The target was thymidylate kinase from Actinomycetes, an enzyme that phosphorylates thymidine monophosphate on the route to DNA synthesis. Its binding site was a largely nonpolar surface formed by helices and the loops beside them.

Target sequence: MTGRFVALEGIDGVGKTTLAGRVADLTYEQWLAGEGREPPGVVFVSRRARSGTSPFAATLMEHLAQMLWHSGDSRDLEPAFWVTLQASWFTAHSTCVIGPVLDSGHDVVVDGWYYKFWSKLLGQGFRRDDLETVFAGVREPDRVILLDADVAAVFDRRADFRPTELGLHAGYRGLDRDSFIDYQGRGLTVLREMARGLGWTTLTVTAGETVPETADYARTALRKALHRYA

The starting design was a helical minibinder of 76 residues: DFRRRILILLVLLQVLIALGFAFEKKRRGEFNEEDEEIFSQESVEDFVSKVDFPDDDDLDEVLSIVREIFEVYRSL

Backbone model:
Amino acid sequence: MTGRFVALEGIDGVGKTTLAGRVADLTYEQWLAGEGREPPGVVFVSRRARSGTSPFAATLMEHLAQMLWHSGDSRDLEPAFWVTLQASWFTAHSTCVIGPVLDSGHDVVVDGWYYKFWSKLLGQGFRRDDLETVFAGVREPDRVILLDADVAAVFDRRADFRPTELGLHAGYRGLDRDSFIDYQGRGLTVLREMARGLGWTTLTVTAGETVPETADYARTALRKALHRYA
Amino acid sequence: DFRRRILILLVLLQVLIALGFAFEKKRRGEFNEEDEEIFSQESVEDFVSKVDFPDDDDLDEVLSIVREIFEVYRSL
């Protein structure tokens, strides 16, 4: 029986990666090593993981990552070029990272998928139909869980953030609490709109919750999302 | 179907990106025995075969093109 695929979405700092790790039974690395529990146990697969089962795909994904995230800003190439490279990344990840885990009968949780990227493209005027066509080979999650939180509370809860999380590439003069709230708040607004339009599950993350408490709520939401009536 | 053709082109682009890097590595004299395995026709065909094509004819078309690429390459 093929496993089910769940994506966690949310703004930077909300705890996607930490919660994915806490709700899963094992990591992708543990699954590769054969340490996994019997299916349908939940495997945490990072959205940035490269294939551990296909050396060709691992090499391809390494080079895609270099072009996408380490080549610097190039304004000489149209946004459609970058969309193609992003779709290539997600297609390779679907085929050679998430796919094998699901085919083994394990469920997958991922710490973000392509929806934030799509929200930027839609804001730039890309048509939804065109994006669906380009991403046709990308595996769609069975469920998406939006981690919804007050943006100011997210900032105030953490000790520090990277410049990119504060909006470095978005044109802010200062990289501070105000830039974080505006930058991440705009992103959250779009994610909320996607959640309503696409029928996502929303999990409210409150400022007074401890990490274990939030993980308990996330685990419950995950179990509901993974409900397995055939 | 127009969507089917886009997926075919996307997968071929992935193959060409990877093979382009392999070719550049060969030109710099940095292509080793491990690279021979990774970028072999078998490895590329295995990658392509794992893509979830809606129609088996699309998979066959991509595999046919990959084989032609390797036939040309070997003839050089």
């Amino acid at each position: 029986m093929t496993g089910r695929f769940v994506a966690l979405e949310g703004i930077d700092g909300v705890g996607k990666t930490t919660l994915a790790g806490r709700v899963a039974d094992l990591t992708y690395e543990q699954w590769l090593a054969g340490e996994g529990r019997e299916p349908p146990g939940v495997v945490f697969v990072s959205r940035r993981a490269r294939s551990g089962t296909s050396p060709f795909a691992a090499t391809l994904m390494e080079h895609l990552a270099q072009m996408l995230w380490h080549s610097g800003d190039s304004r000489d190439l149209e946004p459609a070029f970058w969309v193609t490279l992003q779709a290539s990344w997600f297609t390779a990840h679907s085929t050679c990272v998430i796919g094998p885990v699901l085919d083994s009968g394990h469920d997958v949780v991922v710490d973000g998928w392509y929806y934030k990227f799509w929200s930027k493209l839609l804001g730039q005027g890309f048509r939804r139909d065109d994006l669906e066509t380009v991403f046709a080979g990308v595996r769609e999650p069975d469920r998406v869980i939006l981690l919804d939180a007050d943006v100011a509370a997210v900032f105030d809860r953490r000790a520090d953030f990277r410049p990119t999380e504060l909006g470095l590439h978005a044109g802010y003069r200062g990289l501070d609490r105000d830039s974080f709230i505006d930058y991440q708040g705009r992103g959250l607004t779009v994610l909320r709109e996607m959640a309503r339009g696409l029928g996502w599950t929303t999990l409210t993350v409150t400022a007074g919750e401890t990490v274990p408490e939030t993980a308990d709520y996330a685990r419950t939401a995950l179990r509901k999302a993974l409900h397995r009536y055939a | 179907d127009f969507r089917r053709r886009i997926l075919i082109l996307l997968v071929l682009l992935q193959v060409l990106i990877a093979l382009g890097f392999a070719f550049e590595k060969k030109r710099r004299g940095e292509f080793n025995e491990e690279d021979e395995e990774i970028f072999s026709q078998e490895s590329v065909e295995d990658f392509v075969s794992k893509v979830d094509f809606p129609d088996d004819d699309d998979l066959d078309e991509v595999l046919s093109i990959v084989r032609e690429i390797f036939e040309v390459y070997r003839s050089l």

All structures and outcomes described here were predicted computationally, and none was tested in the laboratory.

The binder's first helix ran across the site. Near its beginning, Arg3, Ile6 and Leu7 rested on the target's Thr133, Val134 and Gly137. Further along, Gln14 lay against the target's Leu60 and Ser88 and hydrogen-bonded to the Ser88 backbone, while Ile17 met Leu60 and Met67, Ala18 met Phe56, and Phe21 met His63. From the second and third helices, the binder's Ile38, Phe39, Val44 and Phe47 gathered around the target's Phe56 and its neighbours. Each step made one or two substitutions in the current lead, the best design up to that point, and was judged against it.

The first step changed the binder's Ala18 to Tyr, and predicted binding was reduced. The alanine methyl group had sat against the target's Phe56, whereas the tyrosine variant could not be placed on the target with confidence. Since several binder side chains already surrounded Phe56, there may have been no room for another ring. The starting design remained the current lead.

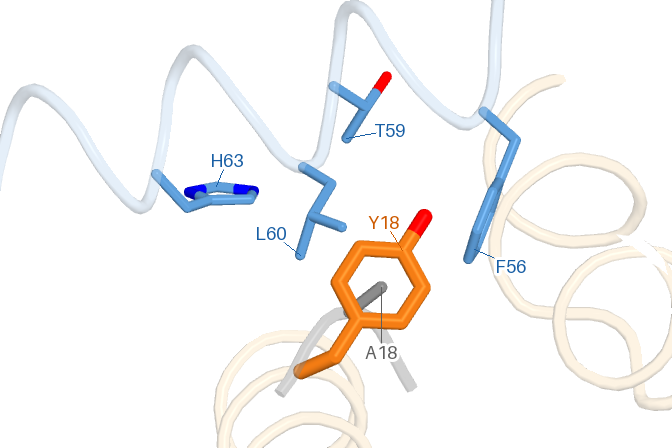
Ala18 to Tyr near the target's Phe56, Thr59, Leu60 and His63, with the old side chain in gray, the new one in orange and target residues in blue. In every panel, a dashed line is a polar contact in that particular model; a bond that most other predictions lack is treated as absent in the text.

Next came Phe21 to Tyr together with Ile38 to Arg, a pair expected to hurt binding. Phe21 had rested on the target's His63 and Ile38 on its Pro55, but the variant had no reliable bound position. Both substitutions brought polar groups to nonpolar contacts, a hydroxyl in one case and a positive charge in the other. Either could have been responsible, and neither was kept.

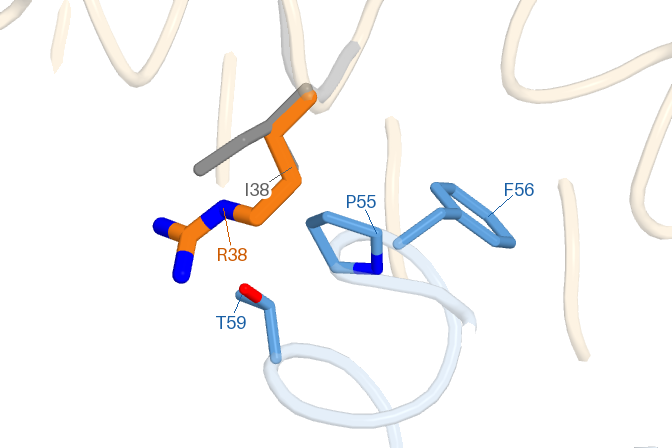
Ile38 to Arg beside the target's Pro55, Phe56 and Thr59, with the variant laid onto the earlier design's pose.

With Phe21 to Leu alone, predicted affinity decreased. The way this variant sat on the target was uncertain, so no new contacts could be assigned. Leucine is hydrophobic but shorter than phenylalanine and lacks its flat face, which suggested that hydrophobicity alone was not enough beside the target's His63.

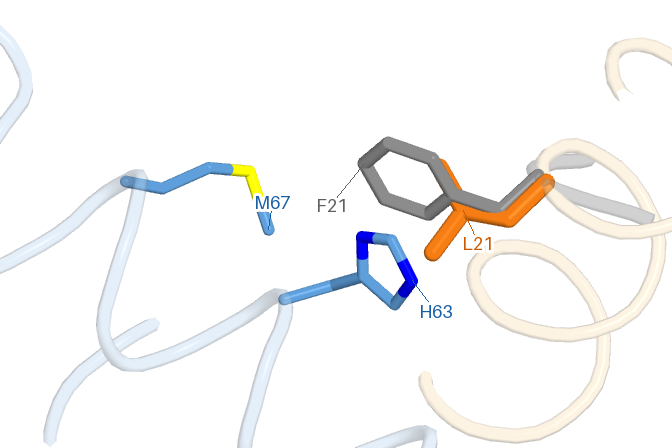
Phe21 to Leu next to the target's His63 and Met67.

Changing Ala18 to Leu reduced predicted binding. As with tyrosine, the alanine's contact with the target's Phe56 gave way to a complex that could not be modelled confidently. An aromatic and an aliphatic replacement had now fared alike, pointing to size as the likely problem at this position.

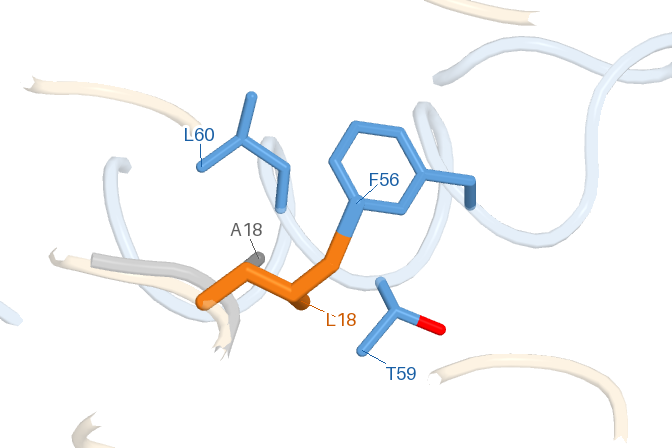
Ala18 to Leu near the target's Phe56, Thr59 and Leu60.

The step from Phe21 to Ser was expected to hurt binding. It exchanged the ring that lay on the target's His63 for a small polar group, and no dependable binding arrangement emerged. Serine probably covered too little of that surface. The starting design was still the current lead.

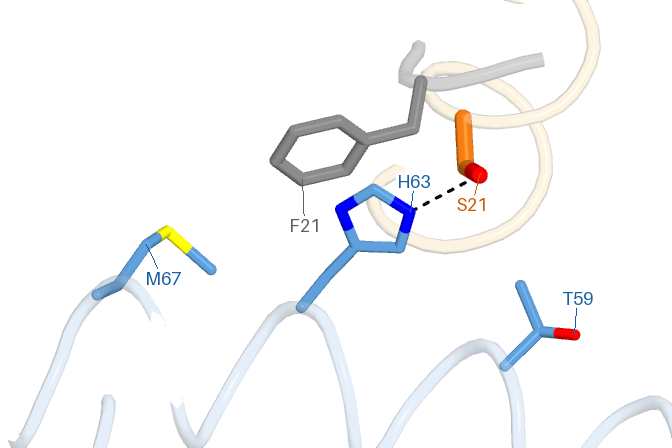
Phe21 to Ser with the target's Thr59, His63 and Met67.

Ala18 to Gly and Val51 to Phe were then made together, and predicted binding was greatly improved. Val51, in a binder loop, had only grazed the target's Thr95, while the phenylalanine settled against both Thr91 and Thr95. Threonine carries a methyl group as well as a hydroxyl, so it can offer a ring some nonpolar surface. At position 18, glycine left only faint contact with the target's Phe56 and Leu60. Elsewhere, the binder's Phe2 picked up the target's Thr133 as Ile6 let go of it.

The new ring may have filled an unused patch, and removing the methyl group may have let the helix sit more comfortably, but the two effects were not separated. Both substitutions were carried forward in the new current lead.

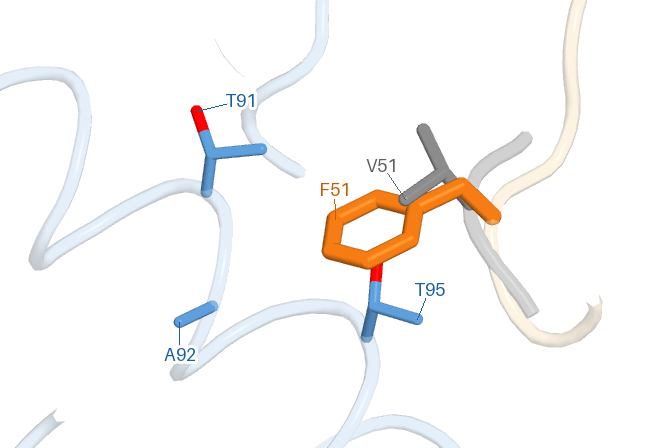
Val51 to Phe beside the target's Thr91, Ala92 and Thr95.

Predicted affinity increased when Leu13, in the first helix, was changed to Phe. The leucine had just brushed the target's Thr84 and Ser88, whereas the ring lay firmly against Thr84 and Leu85. The binder's Ile6 also regained its contact with Thr133. The larger side chain apparently reached nonpolar surface that leucine had left uncovered, and this variant became the current lead.

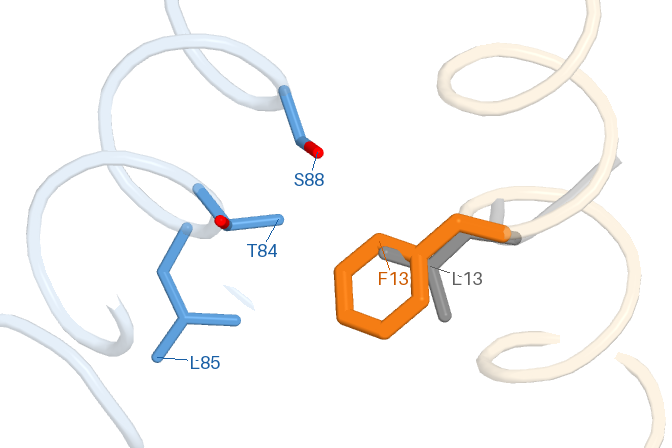
Leu13 to Phe near the target's Thr84, Leu85 and Ser88.

Val44 to Ile, in the third helix, improved predicted binding. Both side chains rested on the target's Phe56, and the only new contact was a distant one between the binder's Arg3 and the target's Ala136. Isoleucine keeps the branching of valine and adds one carbon, so it may have fitted the ring more snugly, though the contacts alone did not establish this. Ile44 joined the current lead.

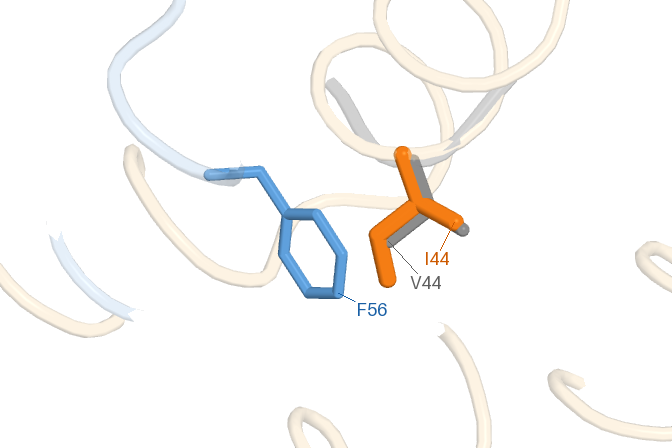
Val44 to Ile beside the target's Phe56.

When Phe21 was changed to His, predicted affinity decreased sharply. The histidine still lay against the target's His63, so a lost contact did not explain the result. Its ring is smaller and more polar than that of phenylalanine and costs more to remove from water. Taken with the leucine and serine variants, this suggested that the position needed a side chain both aromatic and nonpolar. Phe21 was retained.

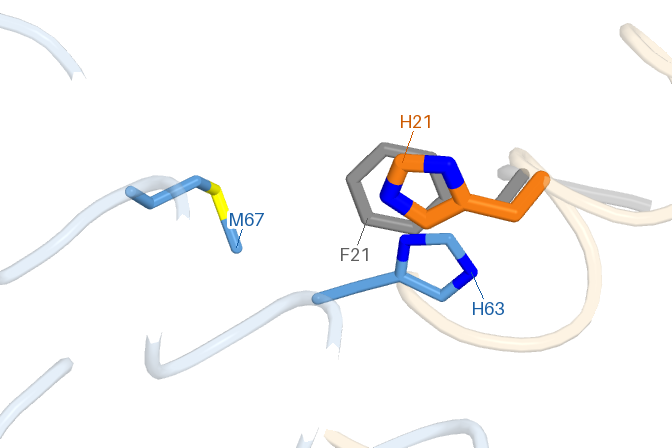
Phe21 to His next to the target's His63 and Met67.

Leu10 to Gln was expected to hurt binding severely. In the current lead, this first-helix leucine sat on the target's Ala87. Glutamine gave up that contact and formed a hydrogen bond to the target's Ser88, while the binder's Arg3 came away from Thr133. The new bond presumably did not repay the lost nonpolar packing and the cost of burying an amide, and the substitution was dropped.

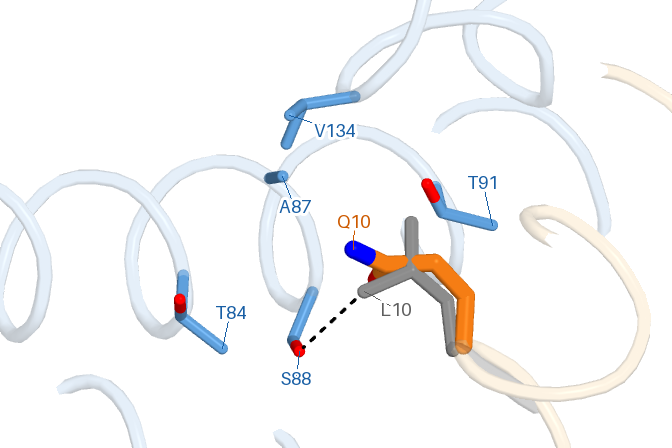
Leu10 to Gln among the target's Thr84, Ala87, Ser88, Thr91 and Val134.

Predicted binding was reduced by Val15 to Leu. The valine, also in the first helix, had been at the very edge of contact with the target's Phe56, and leucine pressed directly against it. The added contact did not account for the decline. One possibility was crowding, as suspected for larger residues at position 18, a turn further along the helix. Val15 stayed.

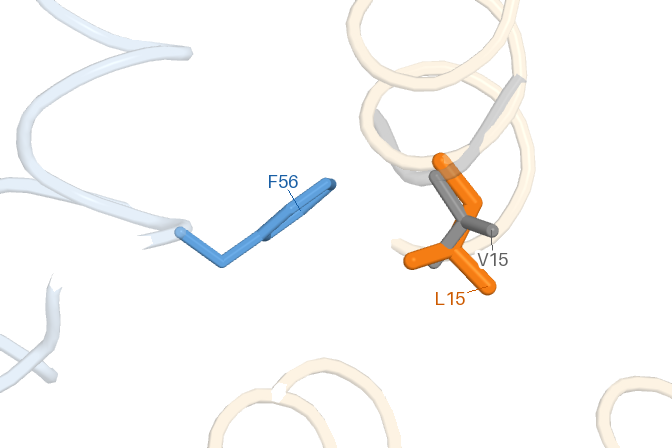
Val15 to Leu beside the target's Phe56.

Replacing Phe39 with Leu in the second helix brought a large decrease in predicted affinity. The phenylalanine had spanned the target's Phe56 and Thr59, but leucine reached only Phe56. Losing the Thr59 contact, along with the pairing of two aromatic rings, was a plausible cause. The current lead kept Phe39.

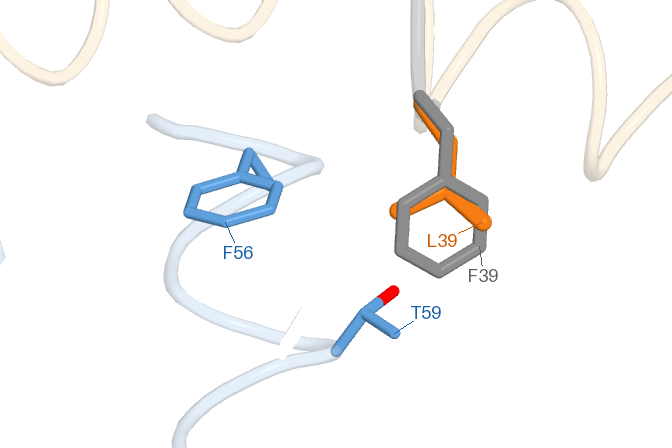
Phe39 to Leu near the target's Phe56 and Thr59.

Ile6 to Val combined with Gln14 to Leu left predicted binding essentially unchanged. The shorter valine held on to the target's Thr133 but lost Val134, and Leu14 lay against the target's Leu60 and Ser88 just as glutamine had. The binder's Arg3 gained contact with Glu132, and its Leu10 with Thr91. Position 14 therefore seemed not to require a polar group, although a gain from one substitution could have masked a loss from the other. Neither was adopted.

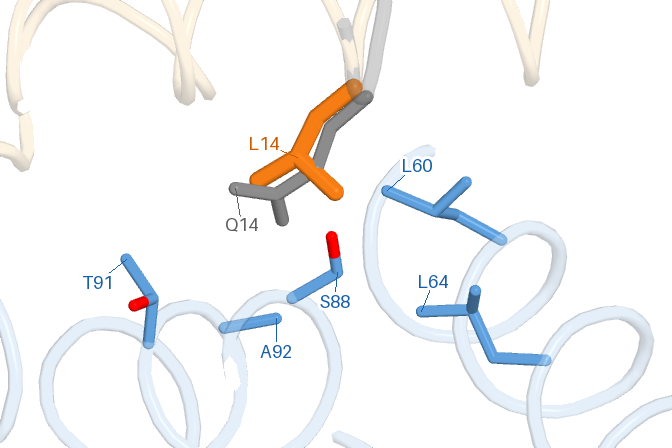
Gln14 to Leu among the target's Leu60, Leu64, Ser88, Thr91 and Ala92.

Leu7 to Met made little difference to predicted affinity. In the current lead, the leucine only skimmed the target's Thr91 and Gly137, while methionine made closer contact with Gly137. Glycine offers only backbone to lean on, which may be why the closer approach added so little. Leu7 was left in place.

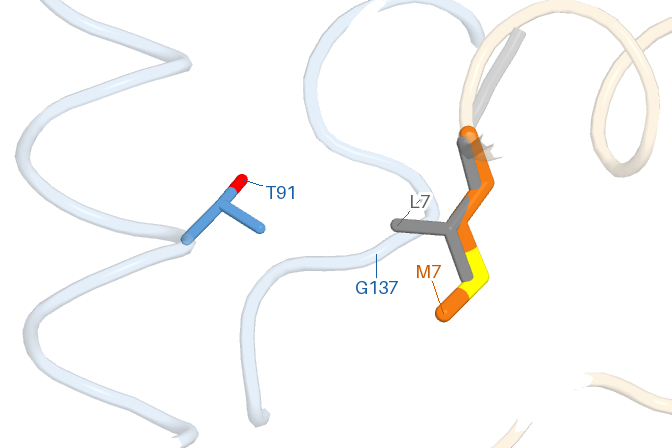
Leu7 to Met near the target's Thr91 and Gly137.

With Leu10 to Met, predicted binding was about the same. Methionine preserved the contact with the target's Ala87 and extended to Ser88 and Thr91. The binder's Phe13 also reached Ser88, and Gln14 traded its packing on that serine for hydrogen bonds to it, including to its backbone. Arg3 lost the target's Thr133. These gains and losses may have cancelled, and the current lead stood. Because the glutamine variant had also lost the Arg3 contact, its much poorer result more likely reflected polarity at position 10.

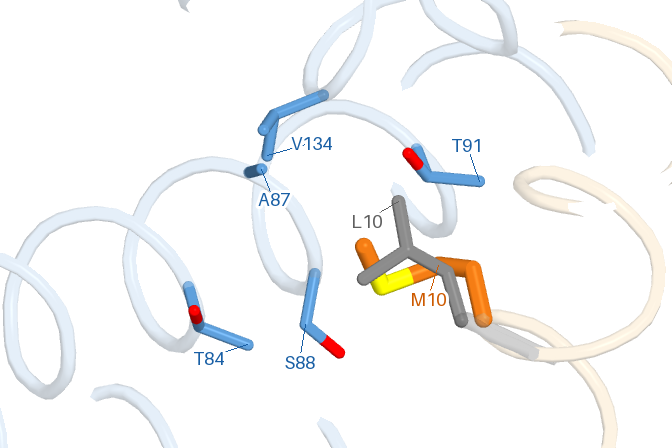
Leu10 to Met among the target's Thr84, Ala87, Ser88, Thr91 and Val134.

The best design overall carried Leu13 to Phe, Ala18 to Gly, Val44 to Ile and Val51 to Phe. Its interface was modelled with confidence, and its predicted binding was greatly improved over the starting design.

Final sequence: DFRRRILILLVLFQVLIGLGFAFEKKRRGEFNEEDEEIFSQESIEDFVSKFDFPDDDDLDEVLSIVREIFEVYRSL

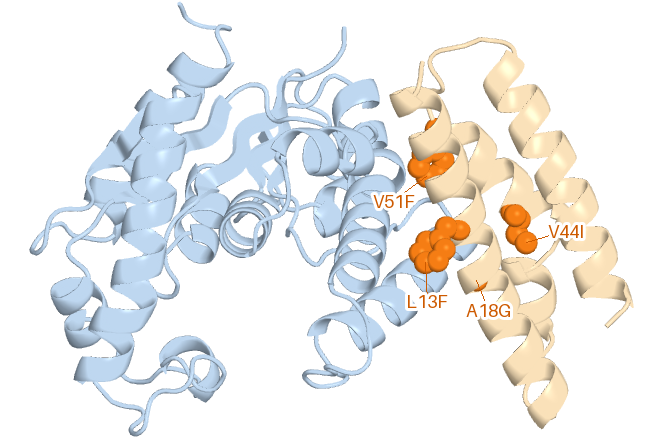
The whole final complex, with the target in pale blue, the binder in pale orange and the side chains that differ from the start as orange spheres.

For this target, the predictions favored broad nonpolar coverage with well-placed aromatic rings. Around the target's Phe56, they preferred phenylalanine at binder position 39, which also reached Thr59, and isoleucine over valine at position 44. Phenylalanine was also preferred at position 21, against the target's His63, and at position 13, against Thr84 and Leu85. Phe51, on the target's Thr91 and Thr95, was favored in combination with Gly18. Position 10 suited a nonpolar side chain, leucine or methionine, over the target's Ala87.

The binder's Ile17, Ile38 and Phe47 also carried the modelled interface, although none was varied on its own. Positions 6, 7 and 14 appeared more tolerant of the replacements tried. The changes to avoid, according to the predictions, were added bulk at positions 15 and 18 beside the target's Phe56, smaller or more polar replacements for Phe21, loss of the ring at position 39, and a polar side chain at position 10, even one that gained a hydrogen bond.